Substitutions in a minibinder against a Pseudomonas DUF6911 family protein

The binder covered a surface of the Pseudomonas DUF6911 family protein built from strands and their adjoining loops, where hydrophobic side chains lay among acidic and basic ones. Nothing was tested at the bench, so all structures and changes in binding are a model's predictions.

Target sequence: MTVRVCQKILLGAWRKICQGEKVMLIGGFILDPEQGRLQIPIVKSPTEEDVENTIRRYACYDGIIALSIVPEPDCGPRELKVHMDSQIFFLMLSHNLECGDIDVKTISNKCAGAEMVDILGDRYPARSMTKDLNFICSCFKEFLRDGNVSESSLIIS

Starting binder, 87 residues: QDFRFRFSRGIFRRALRRFRRFARRFGLTPAFADEIIDHLAIKQFEYGRLTARSIRAYLRRHGFFDEDEAEDMEEVAEFLLRLFEEL

In silico complex, binder last:
């Protein structure tokens, strides 16, 4: 009984501290031809300027930039990720569902063709891609501000 | 039609714990193990089937192993393939 009560109190206090403050992290990695996989420095609680600077500095490399909610929410949006390959951008918005599933939304680029494109070794529809870095920055700033990106914001006409 | 997908994360929870333990032998952190499992789960749902070749290509392309670590990469890829085949 005493041990059980102490464990409950410790777990409750730990969860209260973690659950009471959700923060965002921006980070990822780039792939350097000579040095291989390099970590993008993590920025905790980034500003819009931090997000923009990170994206613009590293978008010329192959790699991934992610803006994540920490601790991961039980339900709702959790992460906006951009895959970067030869200055082509593939965006994934990940959403935790109540059932335990993960729903992933991508860009809907009406201007692109129907072909498949290789991004970091995987094939995806060209309609999920953009070369517009300003569009990517806008999506990341919206996620930072709102904790989500609206479906209309993911459409390129 | 927008490109979007959905997958069950719960199915992979036990696989993740097994891979984390196995991966320590190869210097892969728990964070890298999580990243690898999440990526391959997406590939399996999108493409329906993983192969050892596709797993090795991913591991090399994303820089988890270099060229002089080919035997280690093959061992990790084979473990991952068997792990996903059990699901």
């Amino acid at each position: 009984m005493t041990v059980r009560v102490c464990q409950k109190i410790l777990l409750g206090a730990w969860r209260k501290i973690c659950q009471g403050e959700k923060v965002m992290l921006i980070g990822g990695f780039i792939l350097d031809p000579e040095q291989g996989r390099l970590q993008i420095p993590i920025v905790k609680s980034p500003t819009e300027e931090d997000v923009e600077n990170t994206i613009r500095r590293y978008a010329c490399y192959d790699g991934i930039i992610a803006l994540s909610i920490v601790p991961e929410p039980d339900c709702g949006p959790r992460e906006l990720k951009v895959h970067m390959d030869s200055q082509i951008f593939f965006l994934m918005l990940s959403h935790n569902l109540e059932c335990g599933d993960i729903d992933v939304k991508t860009i809907s680029n009406k201007c692109a063709g129907a072909e498949m494109v290789d991004i970091l070794g995987d094939r995806y529809p060209a309609r999920s891609m953009t070369k517009d870095l300003n569009f990517i920055c806008s999506c990341f700033k919206e996620f930072l501000r709102d904790g989500n990106v609206s479906e209309s914001s993911l459409i390129i006409s | 039609q927008d490109f979007r997908f959905r997958f069950s994360r719960g199915i992979f929870r036990r696989a993740l714990r097994r891979f984390r333990r196995f991966a320590r032998r190869f210097g892969l952190t728990p964070a890298f193990a999580d990243e690898i499992i999440d990526h391959l789960a997406i590939k399996q749902f999108e493409y329906g089937r993983l192969t050892a070749r596709s797993i090795r290509a991913y591991l090399r392309r994303h820089g988890f192993f270099d060229e002089d670590e080919a035997e280690d990469m093959e061992e990790v890829a084979e473990f991952l393939l068997r792990l996903f085949e059990e699901l």

At the start, the binder's short strand paired with a target strand, its F5 and F7 making backbone hydrogen bonds to target V104 and I102. Its second helix reached target R37, D122 and R123, and its third lay against target L120.

Round 1 made the substitution R9→D in the binder's first helix, and predicted affinity decreased sharply. The arginine had formed a salt bridge with target E72 and rested against I102, although it lay near the positive target R78. The variant could not be placed reliably, but an aspartate would probably have been repelled by E72.

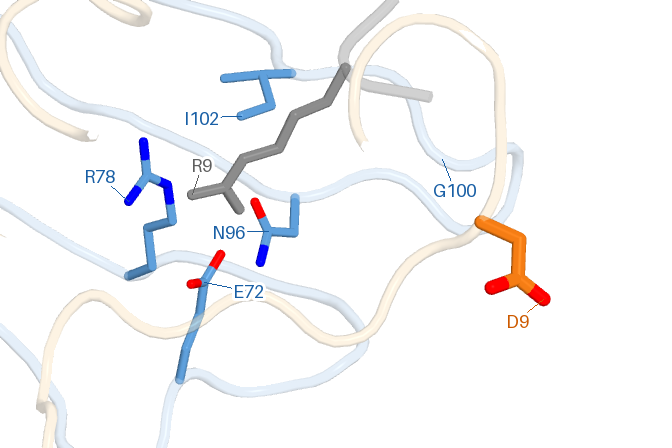
R9→D overlaid on the earlier pose near target E72, R78 and I102, with the old side chain gray, the new one orange and target residues blue. These views use one predicted model apiece and draw its polar contacts as dashes; the text goes by what most predictions agree on, which may be fewer bonds.

Round 2, F7→A + R61→I + F64→Y, gave a much poorer predicted binder. Binder F7 had leaned on target I102 and loop residue F64 on target R37, while R61, in the third helix, had bridged target D62 and D85. No dependable binding arrangement emerged, and the loss could not be assigned to any one substitution.

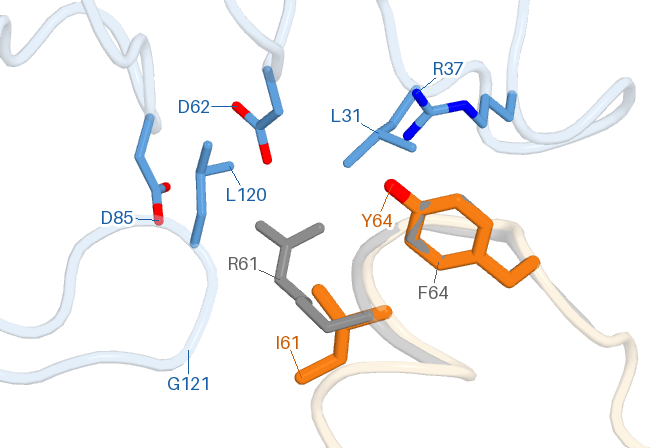
R61→I and F64→Y overlaid on the earlier pose, with target R37, D62, D85 and L120.

In round 3, R4→N + R61→W + G63→W was far inferior by the score. The changes removed the salt bridges of binder R61 and another from binder R4 to target E151. They also put a large ring where the loop glycine had only grazed target L31 and R37. Lost charge or crowding could have contributed, but the modelled complex was too uncertain to tell.

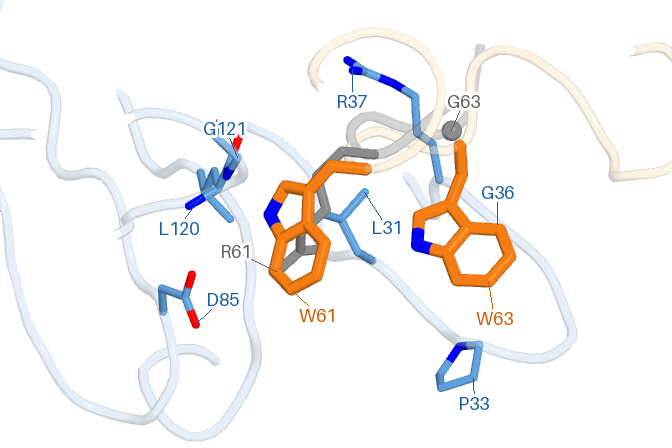
R61→W and G63→W beside target L31, R37, D85 and L120.

Round 4 combined R9→D + E35→A + G63→D, and predicted affinity fell steeply. Both the salt bridge from binder R9 to target E72 and that from binder E35 to target R37 were given up, and the variant's position was unclear. R9→D had already caused a large loss alone, so little was learned about its companions.

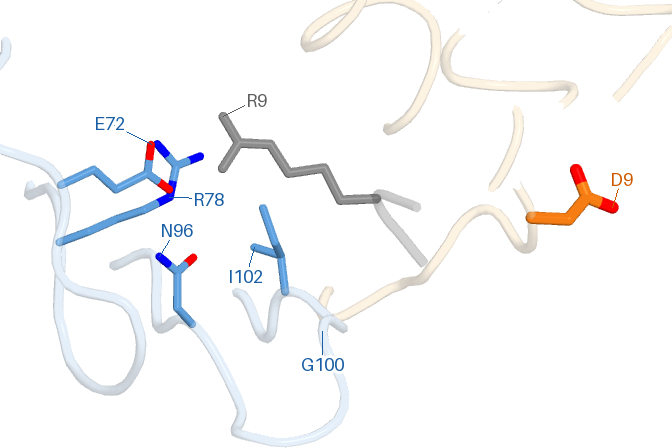
R9→D superimposed on the earlier pose, with target E72, R78 and I102.

With F7→I in round 5, predicted affinity was essentially unchanged, and the starting design remained the running best. Isoleucine kept both the backbone hydrogen bond and the side-chain contact with target I102, while binder I42 gained contact with target M92. An aromatic ring seemed unnecessary here, given another hydrophobic residue suited to a strand.

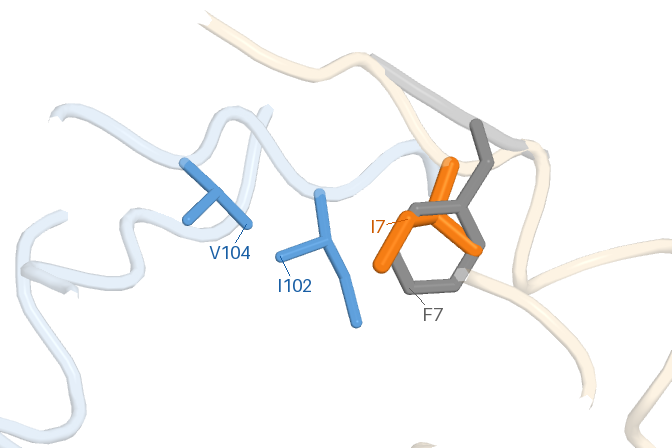
F7→I next to target I102 and V104.

Round 6 tested R61→L alone, which made a far poorer predicted binder. Leucine could in principle have kept the arginine's contact with target L120, but not its salt bridges to D62 and D85. No trustworthy placement was found, suggesting that this patch needed the positive charge.

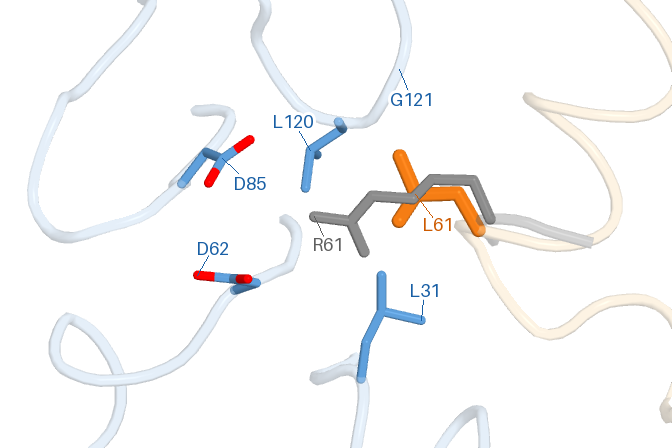
R61→L with target D62, D85 and L120.

Round 7 introduced E46→K in the second helix, and predicted affinity increased greatly, making this the running best. The glutamate had only brushed target Y124, whereas lysine lay against that ring and hydrogen-bonded to the backbone of target R123. Its long aliphatic stem and terminal hydrogen-bond donor probably suited the ring and the backbone respectively.

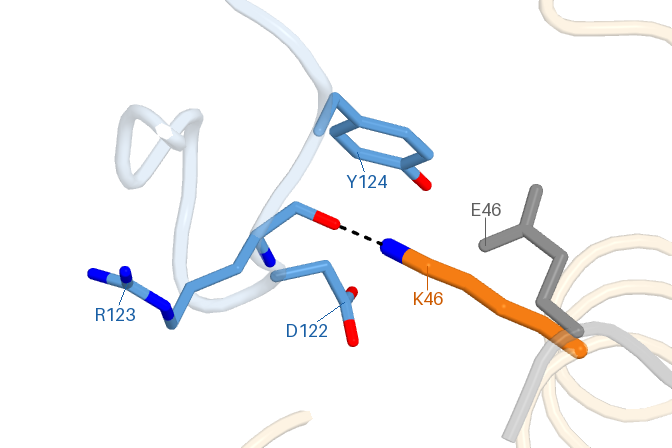
E46→K alongside target D122, R123 and Y124.

Round 8 added D38→F in the same helix; the variant was far superior by the score and was carried forward. The aspartate had made marginal contact with target R78 alone. Phenylalanine lightly touched target R78, K81, S94, I102 and V104. Elsewhere, binder F5 met target Y124, binder F12 met target I102, and binder R13 formed a salt bridge with target E72. Replacing a charge with a ring over this partly hydrophobic surface may have helped the whole interface settle.

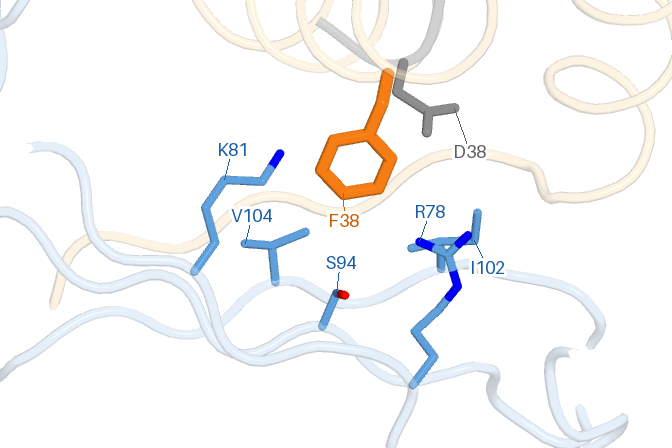
D38→F among target R78, K81, S94, I102 and V104.

In round 9, R9→M brought a large decrease in predicted affinity. In the running best, the arginine had paired with target E72, hydrogen-bonded to the backbones of D74 and G100, and lain against N96 and I102. Methionine kept only the I102 contact. Binder F3 and F38 gained some packing, but the recent contacts of F5, F12 and R13 disappeared. A long side chain without the charged tip was apparently insufficient.

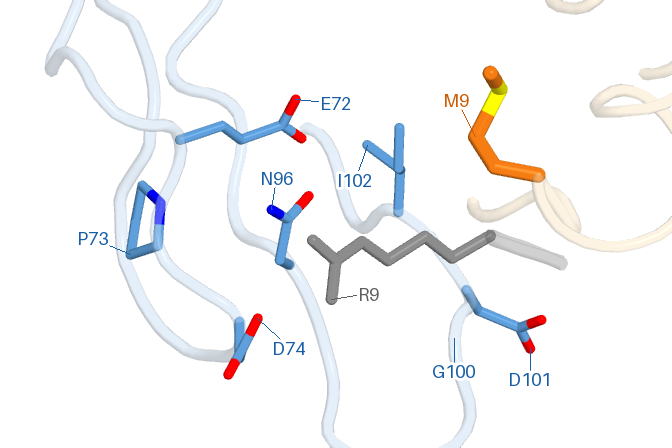
R9→M near target E72, D74, N96, G100 and I102.

Round 10 rewrote the binder strand with F5→Y + R6→L + F7→R and yielded a much poorer predicted binder. Binder F5 had sat against target M92, V104 and Y124, R6 had formed a salt bridge with target D103, and F7 had covered target I102. The variant had no reliable placement. Polar groups facing hydrophobic surface were a plausible cause, as was the lost salt bridge.

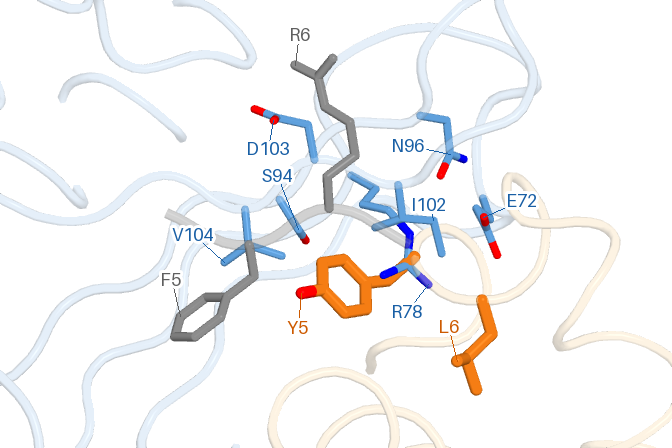
F5→Y and R6→L overlaid on the earlier pose, with target I102, D103 and V104.

Round 11, F5→M + F32→S + F64→L, was about level by the score and was not kept. Methionine retained the backbone bond and packing with target V104 but lost M92 and Y124. Binder position 32 stayed peripheral, and L64 still rested on target R37. Binder I42 traded target M92 for V104, while new contacts from binder R9 to target P73 and binder F38 to target S94 may have offset the losses.

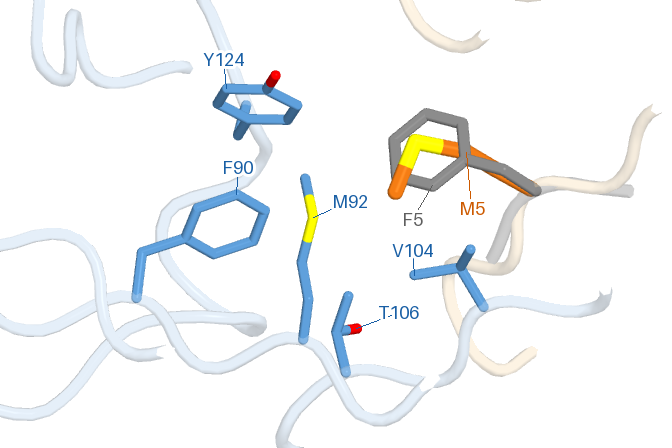
F5→M with target M92, V104 and Y124.

In round 12, F3→L + D34→K + D68→E gave a better predicted binder, which became the running best. In the binder's opening loop, leucine kept the backbone hydrogen bond to target T106 and the contact with Y124, exchanging P125 for packing against F90 and T106. Binder position 34, previously without a lasting contact, now formed a salt bridge with target E72 despite the nearby R78. Position 68 stayed out of the interface. Binder R13 lost its bridge to target E72, and binder R6 left target L97. L3 and K34 were the likelier contributors, though neither was tested alone.

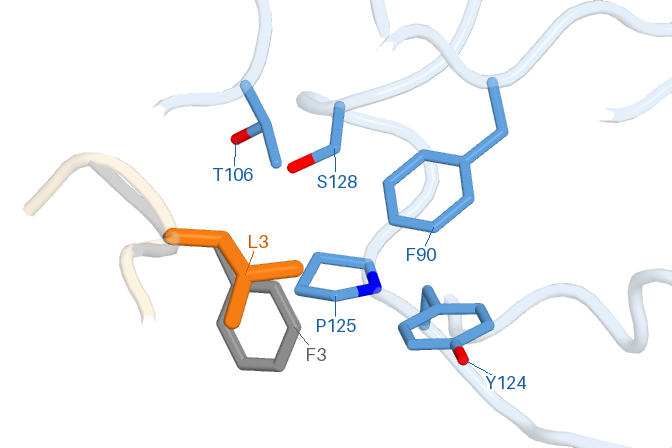
F3→L beside target F90, T106, Y124 and P125.

Round 13 tried I11→N + K43→Y + F45→P, and predicted affinity dropped heavily. Binder K43 had formed a salt bridge with target D122, whereas tyrosine found no stable partner. Positions 11 and 45 held no steady contact before or after, but asparagine and especially proline could have disturbed their helices. The binder's N-terminal segment also appeared to slip, with L3 moving its backbone bond from target T106 to V104.

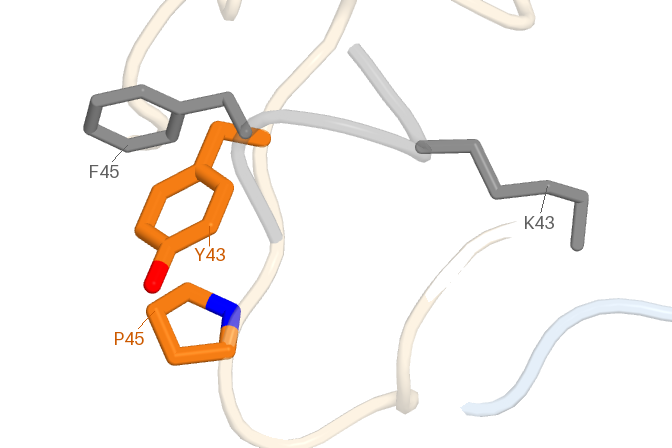
K43→Y and F45→P, with the old binder overlaid on the new pose and no target residue near enough to draw.

R4→H, in round 14, left predicted affinity about where it was, and the running best stood. The arginine's salt bridge, by then with target D103, became a hydrogen bond from histidine to the same residue. A polar contact seemed to serve about as well as a charge pair there.

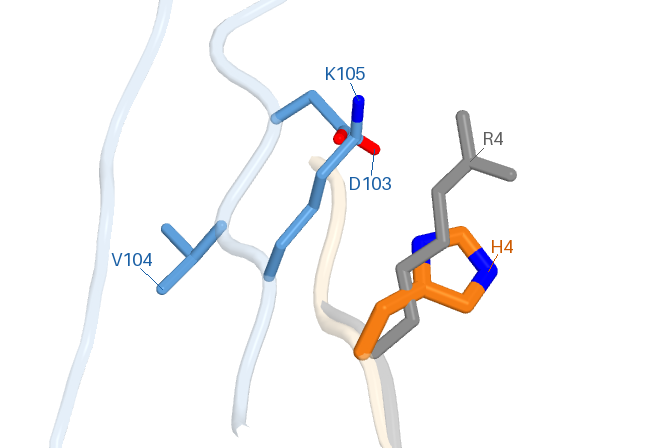
R4→H next to target D103, V104 and K105.

Round 15, L3→S + F7→Y + R9→A, proved far inferior by the score. Serine still touched target T106 but lost the hydrogen bond to it and the contacts with F90 and Y124. Tyrosine stayed against target I102 without the backbone pairing, and alanine could not bridge to target E72. Binder F5 and K46 also lost contacts. Several anchors weakened together, so their individual costs remained unknown.

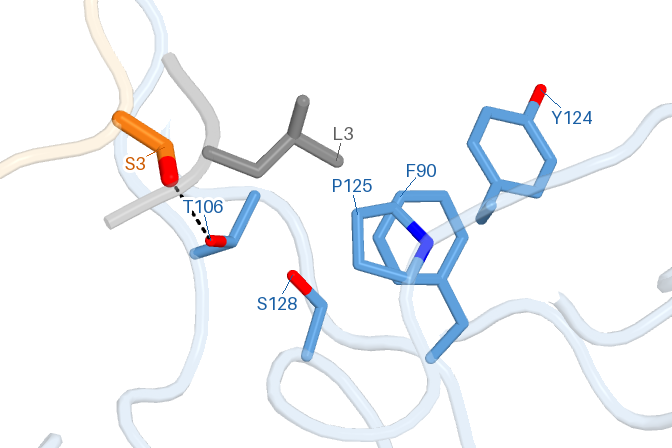
L3→S near target F90, T106 and Y124.

The best design overall came from round 12. It carried F3→L + D34→K + D38→F + E46→K + D68→E and was a far better predicted binder than the start, with a confidently modelled interface.

Final binder: QDLRFRFSRGIFRRALRRFRRFARRFGLTPAFAKEIIFHLAIKQFKYGRLTARSIRAYLRRHGFFDEEEAEDMEEVAEFLLRLFEEL

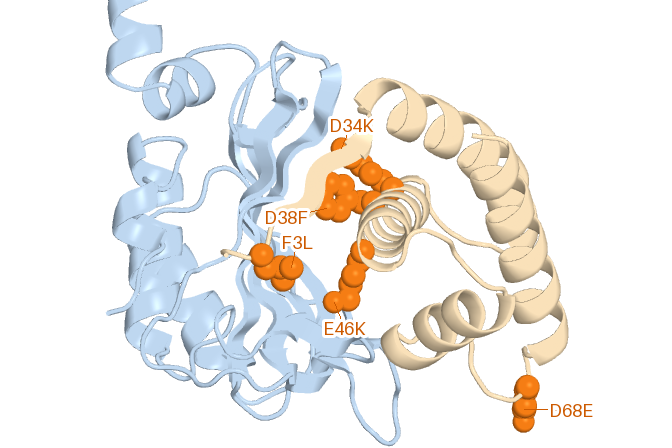
The final complex, with the target pale blue, the binder pale orange and side chains that differ from the start as orange spheres.

Against this target, the predictions favored a binder strand paired with target I102 and V104, with hydrophobic side chains at binder positions 3, 5 and 7. They favored arginine at binder position 9, facing target E72, and at 61, facing target D62 and D85. The clearest gains came from phenylalanine at 38, over the target's strands, and lysine at 46, against target R123 and Y124. Lysines at binder positions 34 and 43 also met target acids, though their value was not isolated. Isoleucine at 7 and histidine at 4 were tolerated. The predictions argued against removing the charge at 9 or 61 or leaving acids at 38 and 46 and, less certainly, against polar residues on the strand's hydrophobic face or proline in the second helix.